The target is a DNA-binding transcriptional regulator of the ArsR family, from Actinomycetes.

Target sequence: MTQHTATRDTAPGAPGPEASGAARCPADGTVPGQDGQDGQEVAELSPAVHAFLKALASPARQRVMLLFARGAELTVGQVAEATGLAQPRASEQLAELRRGGILTSRKDGKTVLHRADKRASAAALAELQAYLQHCC

The binder is a 120-residue nanobody that starts as: QVQLVESGGGVVQPGRSLRLSCAASGFTSDVLLMGWYRQAPGKQRELVASIIVYVGTINYADSVKGRFTISRDNSKNTMYLQMNSLKPEDTAVYYCATYILRGRDYPAYWGQGTQVTVSS

Predicted structure:
Amino acid sequence: MTQHTATRDTAPGAPGPEASGAARCPADGTVPGQDGQDGQEVAELSPAVHAFLKALASPARQRVMLLFARGAELTVGQVAEATGLAQPRASEQLAELRRGGILTSRKDGKTVLHRADKRASAAALAELQAYLQHCC
Amino acid sequence: QVQLVESGGGVVQPGRSLRLSCAASGFTSDVLLMGWYRQAPGKQRELVASIIVYVGTINYADSVKGRFTISRDNSKNTMYLQMNSLKPEDTAVYYCATYILRGRDYPAYWGQGTQVTVSS
């Protein structure tokens, strides 16, 4: 999985009268003054980072996520029991956490076990950090 | 061997309070979650309150928020449930449970339960 991004720029540029000849946070996936350059330089958050941020944006999902500390592997049923969620609701929360790269799953016989995906989470954080440092 | 012993159940009138205790022994080092669950006759067991031990995050069922308080005495491996403003709907067998990490496994250990009856 070495596919880097077809990134689009995100985030608005600074306001004001300053000459913005330097690369600043692009409003719409483009860097001012660099039109026609290699589009691969455009700093947009990847779909993976978008999904990561969406998964973290829910306090309910944050509480589910805490169950996976220190390498715990849990089934949907165990998550439902631990959180008090109905099983369909727990399944939905786990799916969103998987889409966001916060959790991964594996089959163990007929059982699906979820666990923290440290590698995918670290990658999403690193990409987000690079984006913010570049634009801000 | 992990053992959980609940105490403090009983029969009380509506509006009164009870405090449940759960003494854990035979403890392993990596407790992930401790909690109180209840089961009313003919109903499924439901979460009442829990603590995620590593971070101290507490979760309550909506039906008990503001009335029940979970707490823990780390020095005695004892968990408590303070139950105030009890209602007939709180009548159930109350169980304590602990989820312990063993490698990647997350086995649960359950007490035998203590009866709480709230009747007018």
């Amino acid at each position: 999985m070495t596919q880097h991004t077809a990134t689009r720029d995100t985030a608005p540029g600074a306001p004001g009268p300053e000459a913005s000849g330097a690369a600043r946070c692009p409003a719409d996936g483009t860097v001012p003054g660099q039109d026609g350059q290699d589009g691969q330089e455009v700093a947009e958050l990847s779909p993976a980072v978008h999904a990561f941020l969406k998964a973290l944006a829910s306090p309910a999902r944050q509480r589910v996520m805490l169950l996976f500390a220190r390498g715990a592997e849990l089934t949907v049923g165990q998550v439902a029991e631990a959180t008090g969620l109905a099983q369909p609701r727990a399944s939905e929360q786990l799916a969103e956490l998987r889409r966001g790269g916060i959790l991964t799953s594996r089959k163990d016989g007929k059982t699906v076990l979820h666990r923290a995906d440290k590698r995918a989470s670290a990658a999403a954080l690193a990409e987000l950090q690079a984006y913010l440092q570049h634009c801000c | 061997q992990v053992q959980l012993v609940e105490s403090g159940g009983g029969v009380v009138q509506p509006g009164r309070s009870l405090r449940l205790s759960c003494a854990a022994s035979g403890f392993t080092s990596d407790v992930l979650l401790m909690g109180w669950y209840r089961q009313a006759p003919g109903k499924q067991r439901e979460l009442v309150a829990s603590i995620i031990v590593y971070v101290g995050t507490i979760n309550y069922a909506d039906s008990v928020k503001g009335r029940f308080t979970i707490s823990r005495d780390n020095s005695k491996n004892t968990m408590y449930l303070q139950m105030n403003s009890l209602k007939p709907e709180d009548t159930a067998v109350y169980y304590c449970a602990t989820y312990i990490l063993r490698g990647r496994d997350y086995p649960a250990y359950w007490g035998q339960g203590t009866q709480v009856t709230v009747s007018s």

The site runs mainly from target Arg63 to Ala86, across helices and loops. It combines nonpolar residues (Leu66, Leu67, Ala69, Leu74, Ala82) with charged ones (Arg63, Arg70, Glu73, Glu81).

All structures and outcomes here come from computation, and none is measured by experiment. Each design makes one substitution in the parent, the best binder so far. Numbering is sequential along each chain and follows no antibody scheme.

## Design 1: Ile52→Tyr

Basically, Ile52→Tyr leaves predicted binding where it is. In CDR2, isoleucine rests against target Leu66. Tyrosine also reaches target Leu67 and Arg63, hydrogen-bonding to the latter's backbone. However, binder Asn59 loses its bond to the backbone of target Thr83, which may offset the gain. The parent stays.

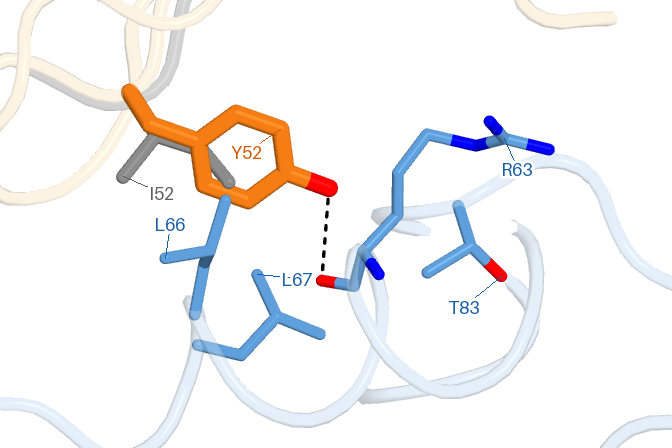
Ile52→Tyr, with the old side chain gray, the new one orange, and target Arg63, Leu66, Leu67 and Thr83 blue. In every panel, a dashed line is a polar contact in that particular model; the discussion ignores those that don't recur across predictions.

## Design 2: Tyr106→Glu

Against the parent, the Tyr106→Glu variant loses on predicted affinity. This CDR3 tyrosine lies against target Leu74. The variant cannot be placed reliably, so its contacts are unknown, but a carboxylate plausibly suits a leucine neighbour poorly.

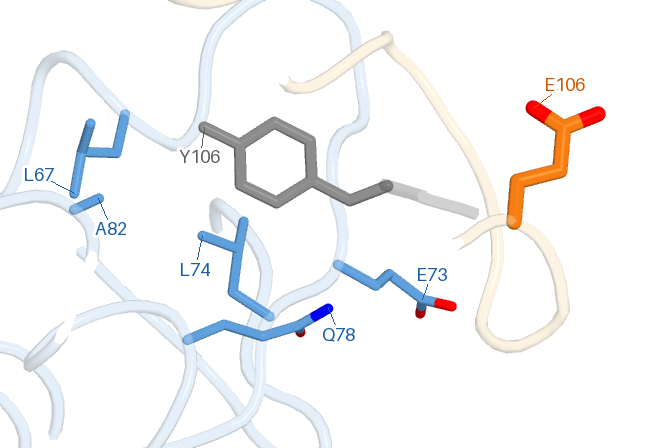
Tyr106→Glu laid onto the parent's pose, with target Leu67, Glu73, Leu74, Gln78 and Ala82.

## Design 3: Thr57→Asp

Thr57→Asp makes predicted binding much stronger. The CDR2 threonine only grazes target Leu66, whereas aspartate sits against it and forms a salt bridge with target Arg63. Elsewhere, binder Arg45 pairs with target Glu81, and binder Tyr54 meets Leu66. Complementing the arginine's positive charge probably contributes to the gain. Asp57 is carried forward.

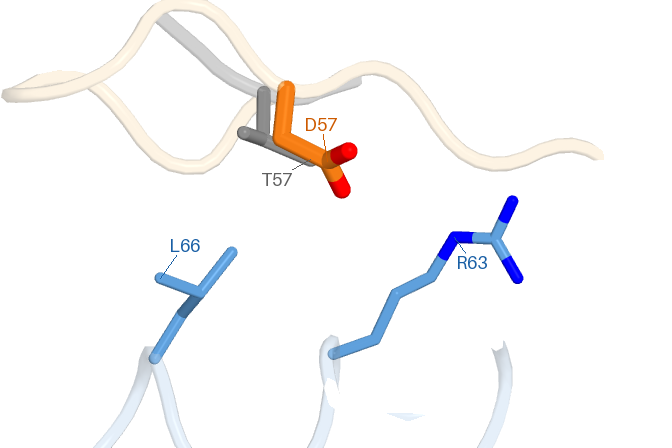
Thr57→Asp with target Arg63 and Leu66.

## Design 4: Ile52→Arg

Ile52→Arg pushes predicted binding sharply downward. Isoleucine offers a nonpolar partner to target Leu66, and the variant yields no trustworthy placement. A positive charge may be unwelcome beside that leucine and target Arg63, though no contacts confirm this.

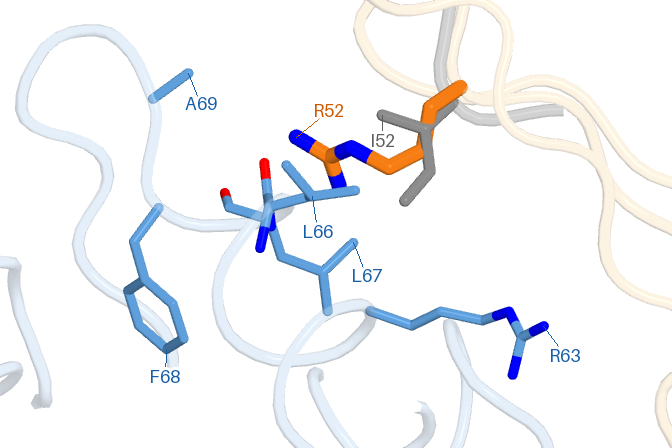
Ile52→Arg laid onto the parent's pose, with target Arg63, Leu66, Leu67, Phe68 and Ala69.

## Design 5: Ile58→Trp

Against the parent, the Ile58→Trp variant loses heavily on modelled affinity. Either side chain at this CDR2 position only brushes target Arg63, so direct contacts do not explain the drop. Binder Tyr54 stops packing against target Leu66, hinting that the bulky indole disturbs the loop.

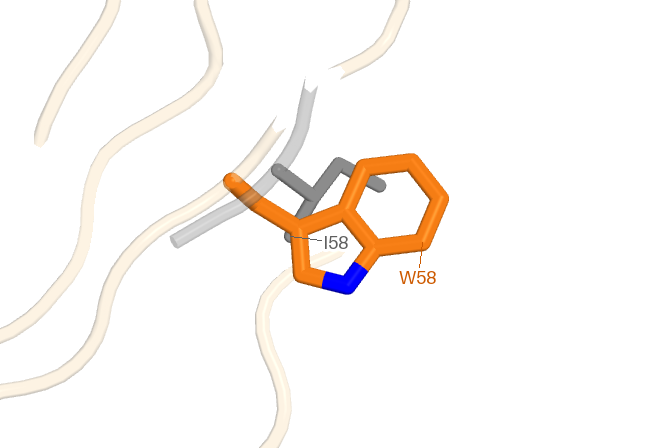
Ile58→Trp, with no target residue near enough to draw.

## Design 6: Tyr54→Phe

Tyr54→Phe makes computed binding much weaker. The CDR2 tyrosine hydrogen-bonds to the backbone of target Leu66 and lies against Leu66 and Ala69. Phenylalanine keeps only the Leu66 packing, and binder Asp57 loses its own contact with that leucine. The hydroxyl appears to anchor the ring.

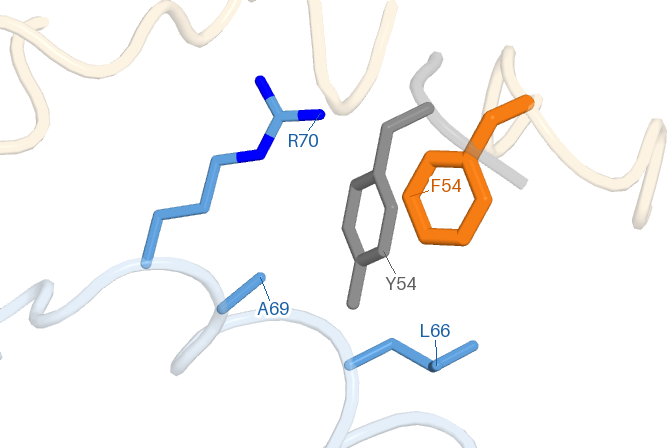
Tyr54→Phe with target Leu66, Ala69 and Arg70.

## Design 7: Tyr106→Leu

Basically, Tyr106→Leu pushes predicted binding upward. In the current parent, tyrosine bonds to the backbone of target Ala69 and touches Ala72. Leucine instead settles against target Leu74, an aliphatic pairing that may fit better. Binder Tyr37 trades packing against target Glu81 for a bond to the Ala82 backbone, while binder Leu33 leaves Ala82. Leu106 is carried forward.

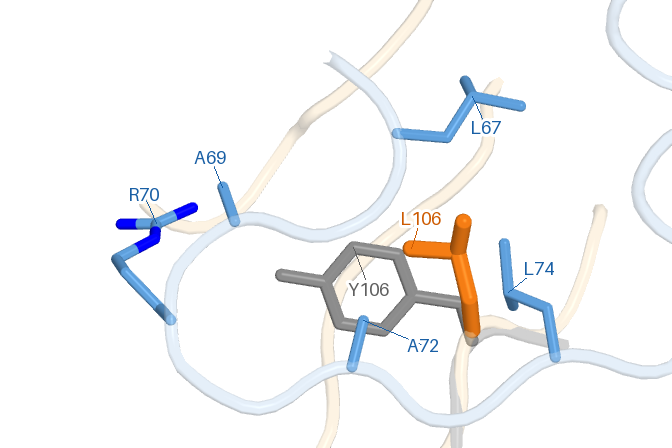
Tyr106→Leu with target Leu67, Ala69, Arg70, Ala72 and Leu74.

## Design 8: Tyr99→Leu

Against the parent, the Tyr99→Leu variant loses on predicted affinity. The CDR3 tyrosine covers target Glu81 and Ala82 and hydrogen-bonds to Glu81. Leucine scarcely reaches Ala82, and binder Tyr37 swaps its Ala82 backbone bond for Glu81 packing. The shorter side chain probably leaves the ring's space underfilled.

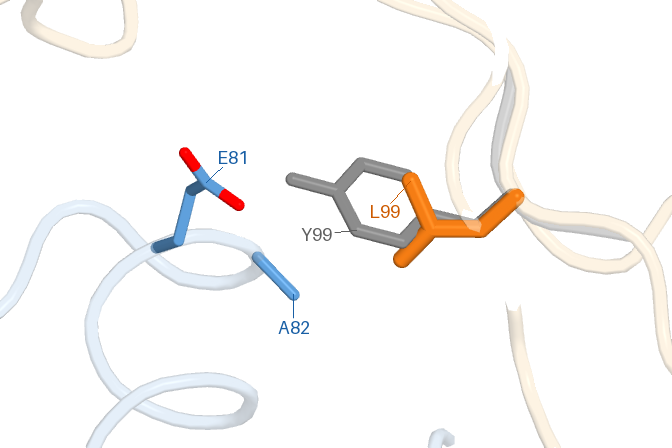
Tyr99→Leu with target Glu81 and Ala82.

## Design 9: Leu106→Pro

Leu106→Pro makes modelled binding far weaker. Proline gives up target Leu74 and finds no lasting replacement. Binder Arg104 loses its backbone bond to target Glu73, and binder Tyr54 loses its bond to target Leu66 and its contact with Ala69. Proline's constrained backbone may reshape CDR3 and shift the whole binder.

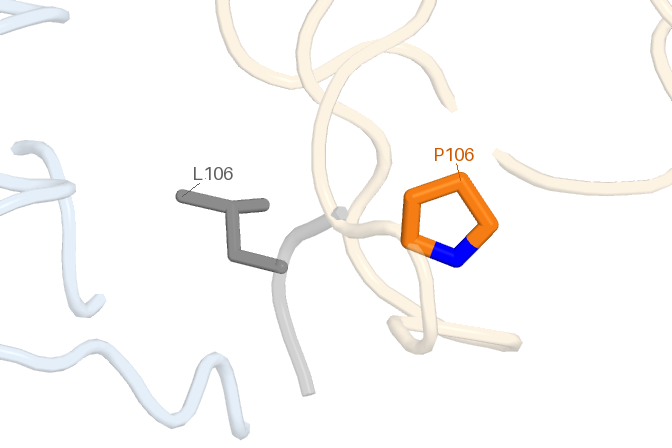
Leu106→Pro, with the parent laid onto the new pose and no target residue near enough to draw.

## Design 10: Tyr99→Phe

Tyr99→Phe pushes computed binding upward. The ring still covers target Glu81 and Ala82, though the hydroxyl's bond to Glu81 is gone. Binder Trp110 now bonds to that glutamate and binder Asp105 to target Gln78, while binder Leu47 leaves target Gly84. Together with the leucine variant, this suggests that the ring matters more than the hydroxyl. Phe99 is carried forward.

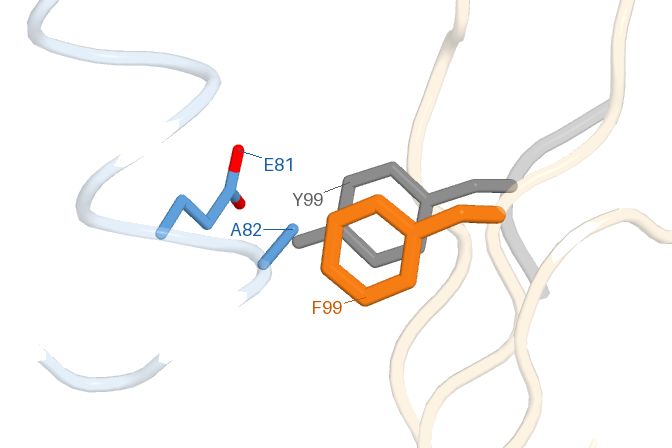
Tyr99→Phe with target Glu81 and Ala82.

## Design 11: Arg104→Lys

Against the parent, the Arg104→Lys variant roughly ties on predicted affinity. This CDR3 arginine touches target Gly71 and holds Glu73 through packing, a backbone-to-backbone hydrogen bond and a salt bridge, but sits near the like-charged target Arg106. Lysine keeps only the Glu73 packing and backbone bond. Reduced repulsion may balance the lost bridge. The parent keeps arginine.

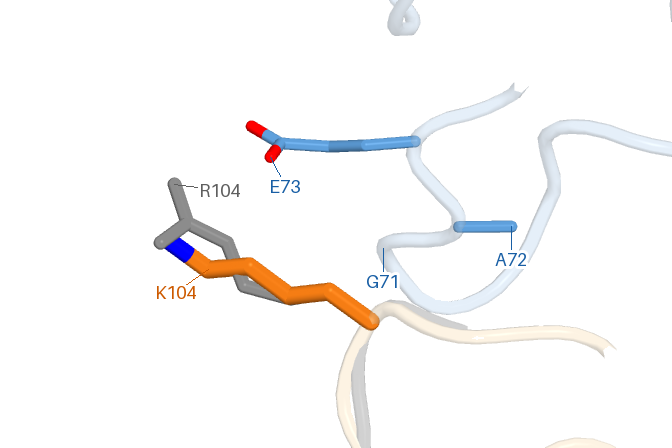
Arg104→Lys with target Gly71, Ala72 and Glu73.

## Design 12: Arg104→Leu

Arg104→Leu makes predicted binding weaker. Like lysine, leucine retains the packing and backbone bond with target Glu73 but lacks the salt bridge and the Gly71 contact. Since lysine is tolerated, positive charge near the glutamate may help even without a close ion pair.

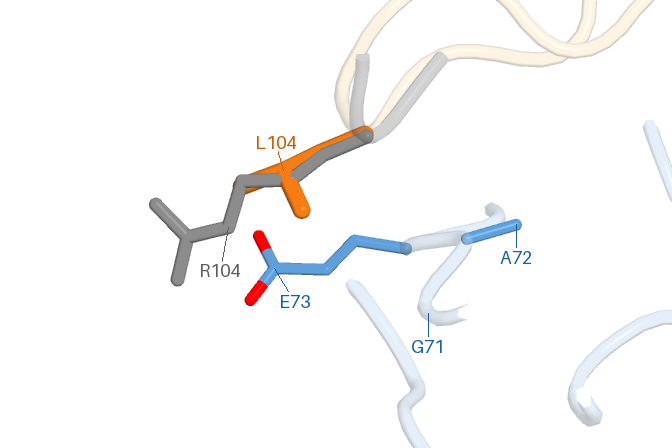
Arg104→Leu with target Gly71, Ala72 and Glu73.

## Design 13: Ile52→Trp

Basically, Ile52→Trp pushes modelled binding downward. Tryptophan extends the contact from target Leu66 to Arg63 and Leu67. Binder Leu33 and Tyr54 pick up target Ala82 and Arg70 respectively, while binder Arg104 leaves target Gly71. These contacts do not explain the loss, though crowding by the indole is possible.

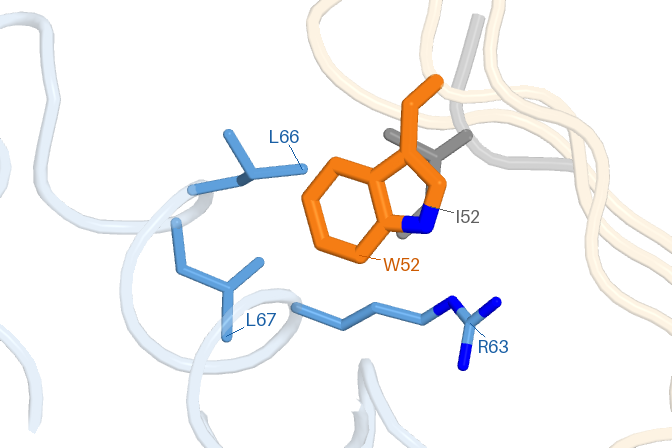
Ile52→Trp with target Arg63, Leu66 and Leu67.

## Design 14: Tyr54→His

Against the parent, the Tyr54→His variant loses on computed affinity. Tyrosine's bond to the target Leu66 backbone and its packing against Ala69 give way to glancing contacts with those residues and Arg70. Histidine can donate a hydrogen bond, but is probably too short to make this one.

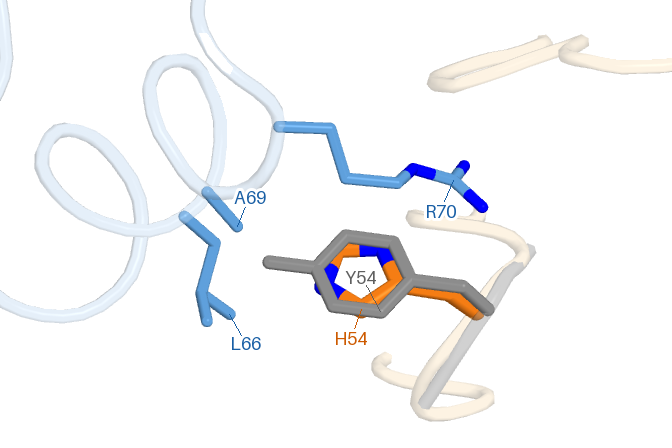
Tyr54→His with target Leu66, Ala69 and Arg70.

## Design 15: Leu32→Ile

Leu32→Ile makes little difference to predicted binding. The CDR1 leucine rests against target Leu67, whereas isoleucine skims target Leu66, Leu67, Ala69 and Arg70. Similar size and hydrophobicity may be enough here. The parent is unchanged.

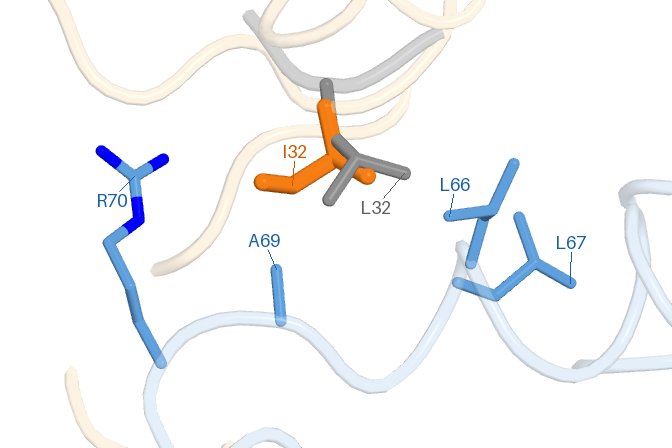
Leu32→Ile with target Leu66, Leu67, Ala69 and Arg70.

## The resulting binder

Design 10 is the best overall. It carries Thr57→Asp, Tyr106→Leu and Tyr99→Phe, and is predicted to bind far better than the start, with a confidently modelled interface.

Final sequence: QVQLVESGGGVVQPGRSLRLSCAASGFTSDVLLMGWYRQAPGKQRELVASIIVYVGDINYADSVKGRFTISRDNSKNTMYLQMNSLKPEDTAVYYCATFILRGRDLPAYWGQGTQVTVSS

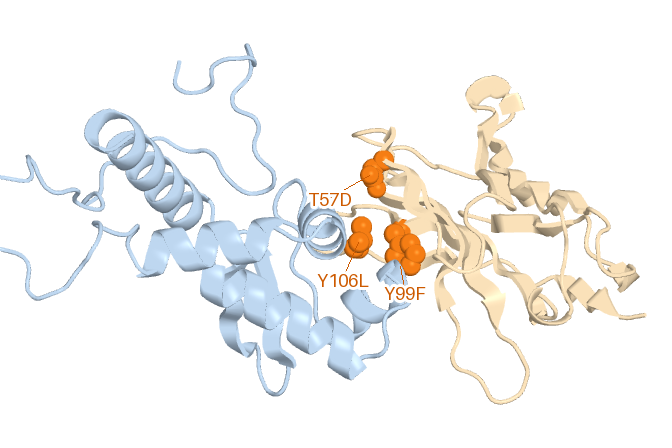
The final complex, with the target pale blue, the binder pale orange, and the side chains of binder Asp57, Phe99 and Leu106 as orange spheres.

## What the target wants

In CDR2, the predictions favor isoleucine or tyrosine at 52 against target Leu66, tyrosine at 54 to reach that leucine's backbone, and aspartate at 57 beside target Arg63. In the final model Asp57 packs against Arg63 without the earlier salt bridge, and binder Asn59 hydrogen-bonds to the arginine.

In CDR3, they favor phenylalanine at 99 over target Glu81 and Ala82, arginine or lysine at 104 beside target Glu73, and leucine at 106 against target Leu74. CDR1 accepts leucine or isoleucine at 32. Binder Asp30 pairs with target Arg70, and framework Tyr37, Leu47 and Trp110 meet target Glu81 to Thr83, although these binder positions are untested.

The predictions disfavor arginine or tryptophan at binder position 52, phenylalanine or histidine at 54, tryptophan at 58, leucine at 99 or 104, and glutamate or proline at 106.